The surface our binder covers lies mostly near the C-terminus of the target, where a short acidic helix and its flanking loops mix negative charges with hydrophobic side chains. That target is a bacterial protein containing a helicase superfamily 3 single-stranded DNA/RNA virus domain.

Here is its sequence: MYRDAEFASSWRDMEVVYMFGKTGSGKTRSVMDKYGYGNCYRVTDYKHPFDTYDGQDVLIFEEFRGGLKHGDMLNYLDGYPLLLPCRYFNRQACFTKVFILTNIPPDSQYLNVDRESREAFFRRIHKVIEFGENGTRSEWPSVYAYIHRYDWANDSDSEFVEQMEL

And here is the starting minibinder, 87 residues long: MSYRARVSDYSPEEIEEDLALIAEIARYNEDLAREAAEELSREVLLELLRGARAALRERGEPLTFPNVRDRYFRLVAIALRVKRRRQ

The two are predicted to dock like this:
Amino acid sequence: MYRDAEFASSWRDMEVVYMFGKTGSGKTRSVMDKYGYGNCYRVTDYKHPFDTYDGQDVLIFEEFRGGLKHGDMLNYLDGYPLLLPCRYFNRQACFTKVFILTNIPPDSQYLNVDRESREAFFRRIHKVIEFGENGTRSEWPSVYAYIHRYDWANDSDSEFVEQMEL
Amino acid sequence: MSYRARVSDYSPEEIEEDLALIAEIARYNEDLAREAAEELSREVLLELLRGARAALRERGEPLTFPNVRDRYFRLVAIALRVKRRRQ
Repeated sequence: MYRDAEFASSWRDMEVVYMFGKTGSGKTRSVMDKYGYGNCYRVTDYKHPFDTYDGQDVLIFEEFRGGLKHGDMLNYLDGYPLLLPCRYFNRQACFTKVFILTNIPPDSQYLNVDRESREAFFRRIHKVIEFGENGTRSEWPSVYAYIHRYDWANDSDSEFVEQMEL
Repeated sequence: MSYRARVSDYSPEEIEEDLALIAEIARYNEDLAREAAEELSREVLLELLRGARAALRERGEPLTFPNVRDRYFRLVAIALRVKRRRQ
């Protein structure tokens, strides 16, 4: 109860991480092993996502495929004081770490909204991690870095094409 | 440059597989794929797909469908720009 009052009046420093890869690639376990099972709240029912939330510091969106309205999702990812919607009592958001776990890349989320609105979602994501089949992990410091991971000023690509008969 | 193998080095079976892959990739950006089919020969499109794989290998990136698709479309866009400039 006293934690609710503190969080109602202060900005939270948020860490938002997008993790994608095939089901069973160890995404959930990597988060829960790091932060402890009791410190994590897992969202698995997107109709009533926060009904049993109880002030956990780590929020995990499981199998996220646009299961929340775009605008609502933006609110859950920023650090403004927020009362979470629950059926019986609204709960104060106390989490400072959010992990979005899915099998699709971040630029495949919310294809039903315009590009500028989708970019608001991207800007709230502070790290992207891809889980590979061989146990490899690739990290990018932003969705932008992920999207443009092959856009380096690459004289090789232009040079290759310039030498082709077109 | 590591991209340089030509389409003539492919077996008939490899060509058929790559054409099928190009057709599947095309579904993800039908407008750009249509432009490519109108202005670039099948031989060029096959060489661009091979170039996409070579670029990914050189960077140590996995040859997953999304990676190959995205690199292929990048090379297609460059090729269209270069061809139009040469006119």

The binder's fourth helix supplies most of the starting contacts. Its arginines pair with the target's Asp151, Asp157 and Glu162, while its nonpolar side chains meet Phe160, Val161 and Leu166. Every structure here, and every gain, loss or tie, is a computational estimate rather than a measurement. Each design is made from, and compared with, the best so far, which we call the reference.

For binding to the target, Met1Leu + Val82Arg is predicted to be detrimental. In the reference, binder Met1 has no lasting contact, while Val82 nestles among the target's Val161, Glu162 and Leu166. The variant cannot be placed reliably, but a long, charged side chain plausibly suits that largely greasy patch poorly.

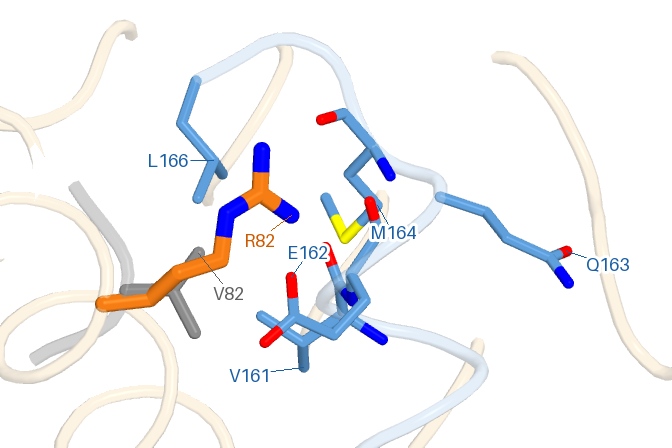
Val82Arg is shown near target Val161, Glu162, Met164 and Leu166, with the old side chain gray, the new one orange and target residues blue. In every panel, a dashed line is a polar contact in that particular model; a bond that most other predictions lack is treated as absent in the text.

The Tyr3Glu + Arg59Glu variant shows better predicted binding and becomes the reference. Binder Tyr3 has no steady partner and Arg59 only grazes target Tyr150, and neither glutamate engages the target. Elsewhere, binder Arg74 gains contact with target Ala153, while Arg69 approaches the like-charged target Arg149. These contacts do not clearly explain the gain.

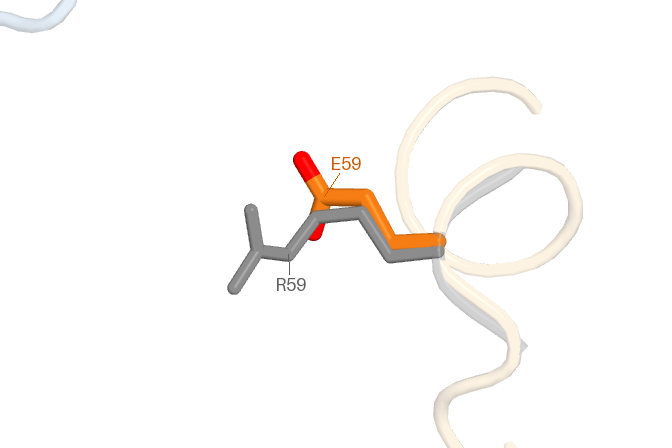
Arg59Glu is shown with no target residue near enough to draw.

In simulations of the complex, Leu40Ala + Val44Ala + Arg71Ala + Arg86Glu is predicted to bind far less favorably than the reference. No dependable arrangement emerges. Leu40 has no contact to lose, but the other replacements trim a side chain resting on target Leu166, remove a salt bridge to Asp157 and reverse the charge facing Glu162. Any of these could contribute.

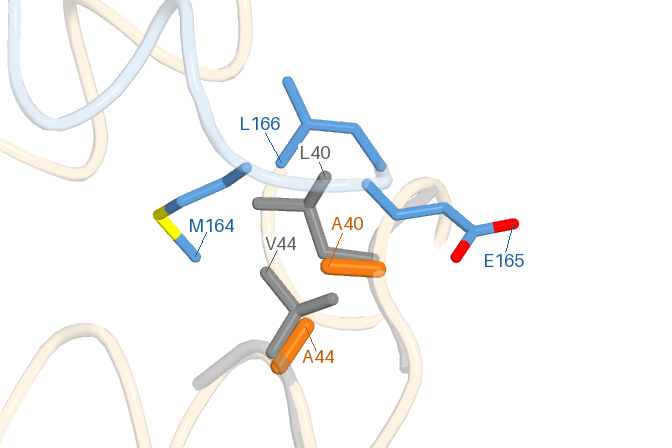
Val44Ala and Leu40Ala are shown with target Met164, Glu165 and Leu166.

Relative to the reference, Leu40Trp + Ala79Met makes the modelled interaction far weaker. Binder Leu40 makes no steady contact, whereas little Ala79 sits against target Leu166. Crowding is a reasonable guess, although the variant's position is uncertain and both replacements add bulk.

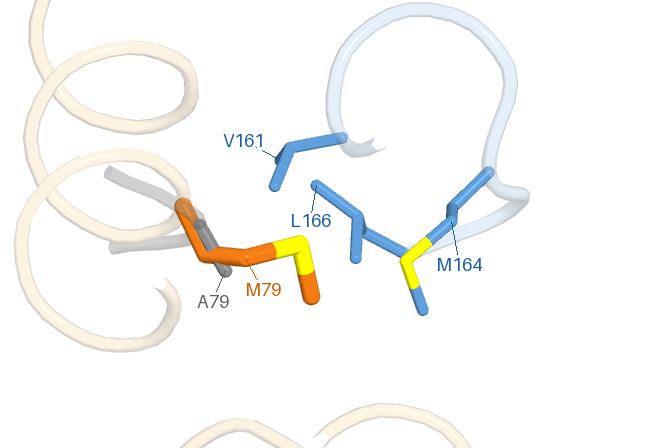
Ala79Met is shown with target Val161, Met164 and Leu166.

Leu32Phe + Leu48Tyr + Asp70Ala is computed to be detrimental to binding. The original leucines touch target Tyr150 and Met164 respectively, and binder Asp70 pairs with Arg149 and hydrogen-bonds to Tyr150. Alanine can form neither bond, and the rings may fit poorly, but there is no trustworthy model of this complex to check.

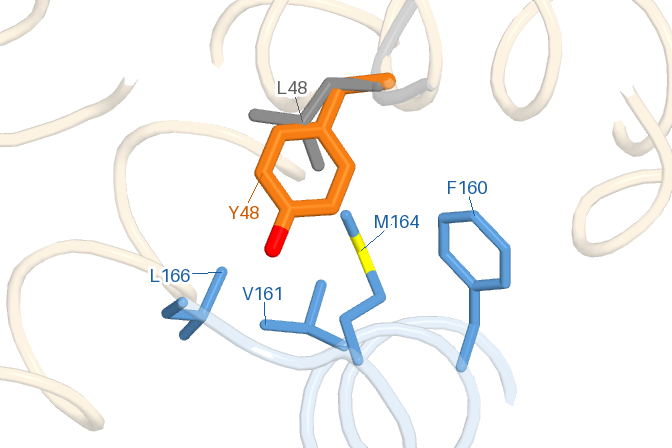
Leu48Tyr is shown with target Phe160, Val161, Met164 and Leu166.

The Pro66Glu + Phe73Met + Ile78Leu variant shows better computed binding, and we carry all three forward. Where proline merely brushes the target, Glu66 lies against Gly132 and hydrogen-bonds to the backbone of Glu133. Met73 keeps the contact with target Tyr150, and Leu78 adds Ala153 and Ser158 to isoleucine's partners, Asp157 and Val161. Together, these gains seem to outweigh losing binder Asp70's salt bridge and Arg74's contact with Ala153.

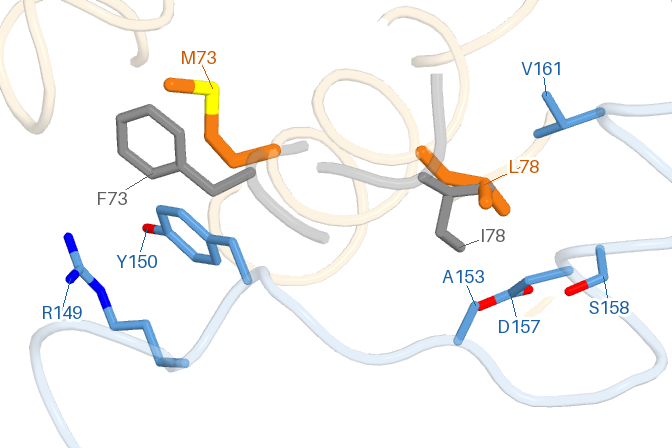
Ile78Leu and Phe73Met are shown with target Tyr150, Ala153, Asp157, Ser158 and Val161.

In simulations, Arg74Met + Leu78Tyr + Arg86His is computed to bind less favorably than the reference. Tyr78 gains a hydrogen bond to target Glu162 but leaves Asp157. Met74 retains target Tyr150 while losing Trp152 and the Asp157 salt bridge, and His86 gives up both the Glu162 salt bridge and the backbone hydrogen bonds. Removing positive charge from this acidic surface probably costs more than tyrosine returns.

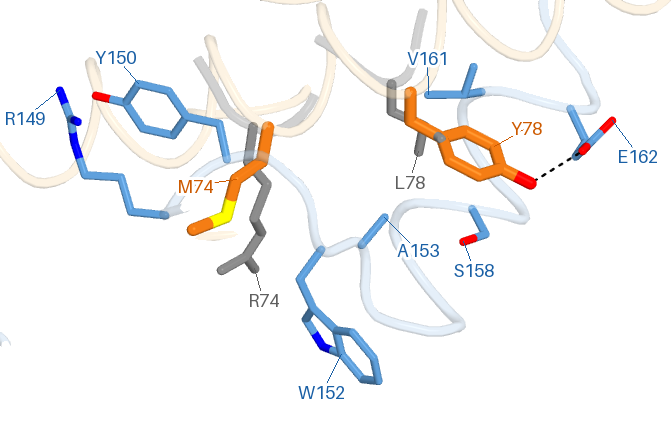
Leu78Tyr and Arg74Met are shown with target Tyr150, Trp152, Val161 and Glu162.

Met73Phe + Val76Ala + Leu78Ile makes the predicted interaction weaker than the reference's. Binder position 73 still touches target Tyr150, position 76 stays out of contact, and Ile78 loses target Ser158. Binder Asp70 trades its hydrogen bond for the Arg149 salt bridge, and Asn29 settles against Tyr150. Leucine's shape may fit better at 78, though no replacement is tested alone.

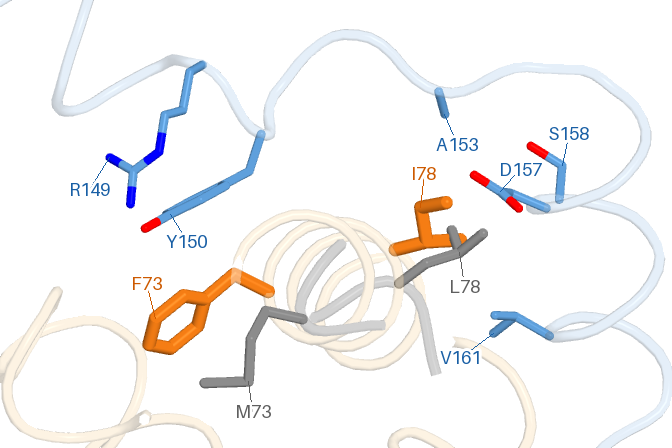
Leu78Ile and Met73Phe are shown with target Tyr150, Ala153, Asp157, Ser158 and Val161.

For binding, Asn29Val + Arg69Asn + Met73Tyr + Val82Phe is predicted to be strongly detrimental. The variant finds no convincing placement. In the reference, Asn29 only skims the target, Arg69 pairs with its Glu130, and Met73 meets its Tyr150. Phenylalanine at 82, like arginine earlier, may be too large for the space beside target Val161 and Leu166.

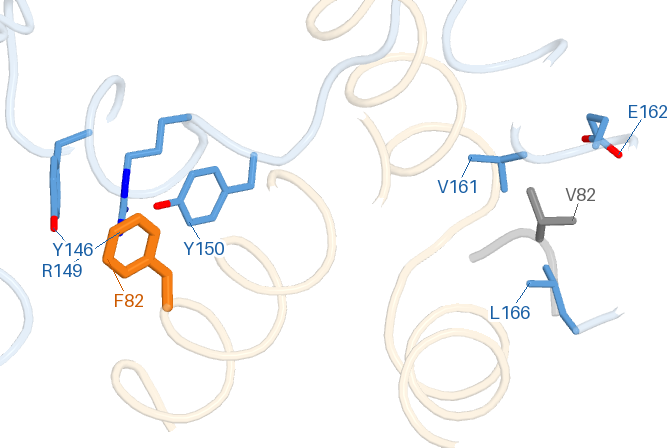
Val82Phe is shown with target residues including Val161, Glu162 and Leu166.

The Met73Trp + Arg85His variant shows much poorer modelled binding. Trp73 loses methionine's contact with target Tyr150, His85 loses the salt bridge to target Glu162, and binder Arg86 loses its own bridge too. The bulky indole may not fit, and histidine, short and mostly uncharged, is a poor substitute for arginine.

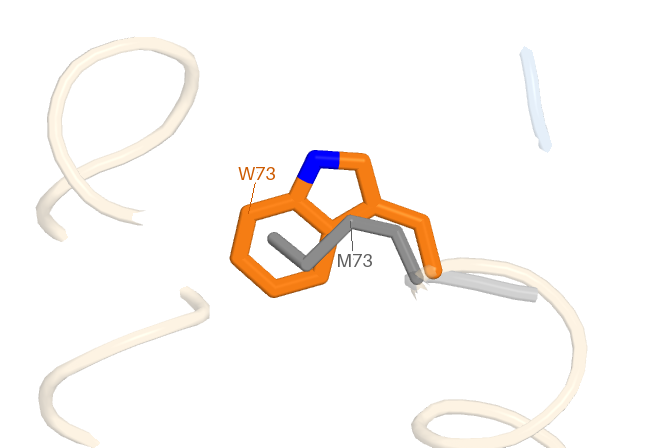
Met73Trp is shown with no target residue within drawing range.

In the simulated complex, Glu47Met + Arg69Asn is predicted to bind less favorably than the reference. Position 47 touches target Met164 either way. Asn69 gives up the salt bridge to target Glu130 and only grazes Tyr150, while binder Glu66 loses its backbone hydrogen bond. New contacts with target Tyr150 and Asp151 apparently fail to compensate.

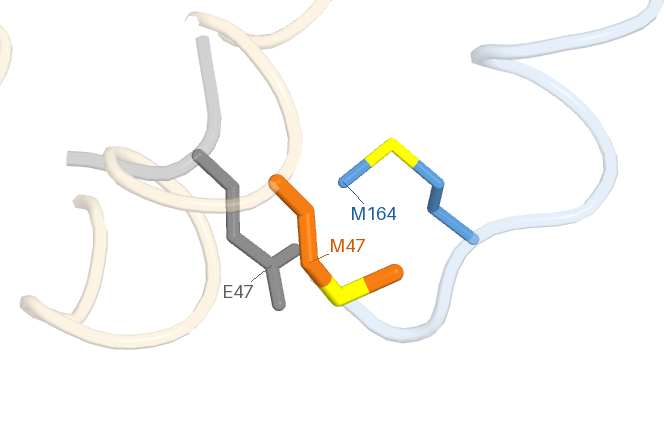
Glu47Met is shown with target Met164.

Relative to the reference, Glu3Tyr + Asp31Glu makes the computed interaction neither appreciably stronger nor weaker, so the reference stays. Unlike glutamate, Tyr3 hydrogen-bonds to target Asp157 and leans on Phe160, while position 31 remains unengaged. Extra contacts need not bring a predicted gain.

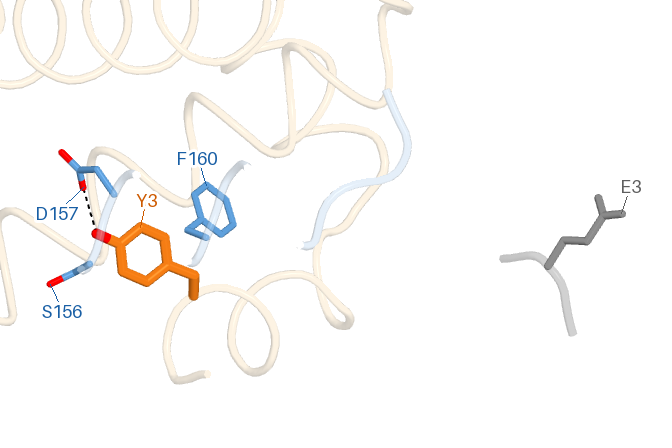
Glu3Tyr is shown with target Ser156, Asp157 and Phe160.

Leu32Phe + Ala55Tyr + Arg85Tyr is expected to be highly detrimental to binding. Binder Leu32 and Ala55 lightly touch target Tyr150 and Asp157 respectively, while Arg85 pairs with Glu162. The new geometry is unresolved, but losing that charge pair again is a plausible cause, as is the added bulk.

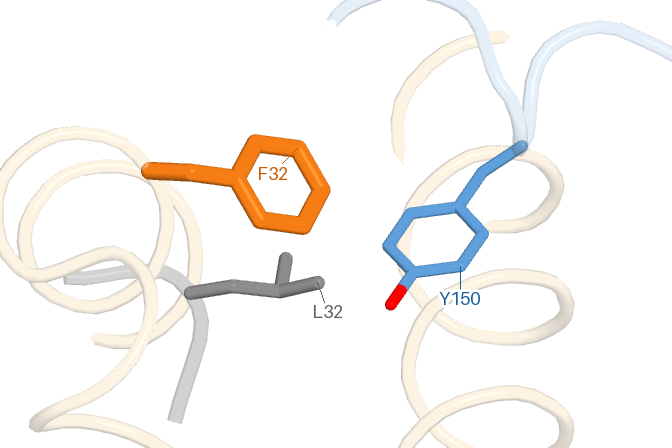
Leu32Phe is shown with target Tyr150.

The Arg69Val + Asp70Ser variant shows poorer predicted binding. The salt bridge to target Glu130 and the hydrogen bond to Tyr150 disappear, and neither new residue finds a partner. The binder shifts, its Met73 and Arg74 leave Tyr150, and Glu66 loses its hydrogen bond. The original pair may hold this end of the helix in register.

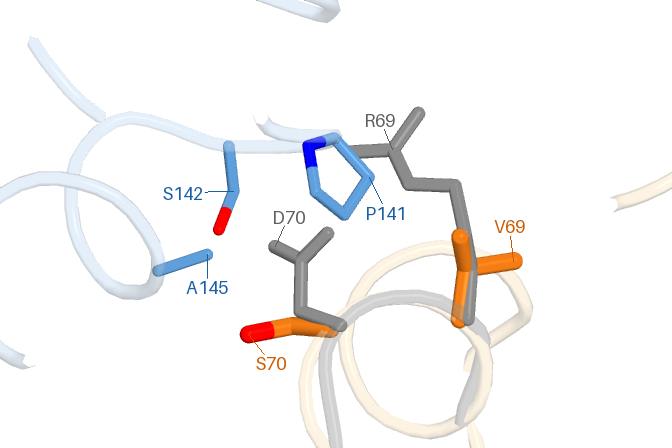
Asp70Ser and Arg69Val are shown with target Pro141, Ser142 and Ala145.

In simulations, Arg27Pro + Asn29Gly + Arg53Lys + Arg57Glu is computed to bind more favorably than the reference and takes its place. Pro27 gains a glancing contact with target Pro105, Gly29 loses faint ones with Arg149 and Tyr150, and positions 53 and 57 remain out of contact. That explains little, though proline and glycine might reshape the turn after the binder's first helix.

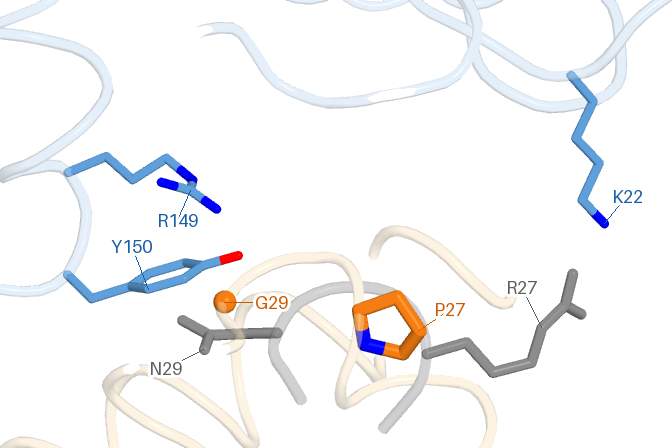
Arg27Pro and Asn29Gly are shown with target Lys22, Arg149 and Tyr150.

Relative to that reference, Glu30Ile + Ala77Ser makes the predicted interaction stronger, and both are kept. Position 30 remains peripheral, now brushing target Asp107 and Leu111 as well as Ser108. Where alanine scarcely reaches target Tyr150, Ser77 rests against it and hydrogen-bonds to its backbone and to Asp151. A small hydroxyl seems well suited here, although Ile30 may share the credit.

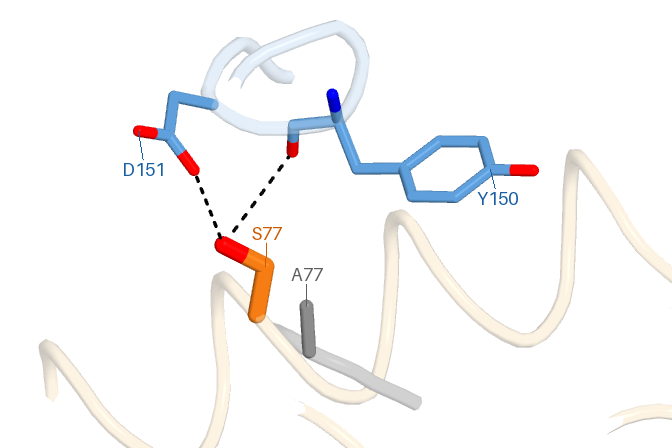
Ala77Ser is shown with target Tyr150 and Asp151.

This design is the best overall, with far better predicted binding than the start. It carries Tyr3Glu + Arg27Pro + Asn29Gly + Glu30Ile + Arg53Lys + Arg57Glu + Arg59Glu + Pro66Glu + Phe73Met + Ala77Ser + Ile78Leu.

Here is its sequence: MSERARVSDYSPEEIEEDLALIAEIAPYGIDLAREAAEELSREVLLELLRGAKAALEEEGEPLTFENVRDRYMRLVSLALRVKRRRQ

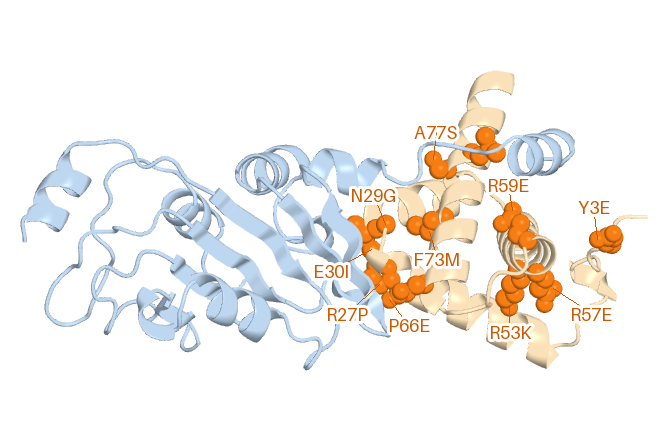
The whole final complex is shown with the target pale blue, the binder pale orange and side chains that differ from the start as orange spheres.

So what does this target want? The predictions favor a fourth helix that answers its acids with arginines: binder position 69 for target Glu130, 71 and 74 for Asp157, 81 for Asp151, and 85 and 86 for Glu162. Between those charges, they favor modest nonpolar side chains, with binder Leu75, Leu78, Ala79 and Val82 covering target Phe160, Val161 and Leu166. From the third helix, Val44 meets target Leu166 and Leu48 meets Met164.

Around target Tyr150, the favored combination is Asp70 and Ser77 for hydrogen bonds and a flexible Met73 for packing, with binder Glu66 reaching the target backbone farther along. Designs that remove the interface arginines, or put large side chains at binder positions 48, 79 or 82, fare worse in the predictions, as do those with tyrosine or tryptophan at 73. Because the replacements always come in groups, each preference at a single position remains an inference.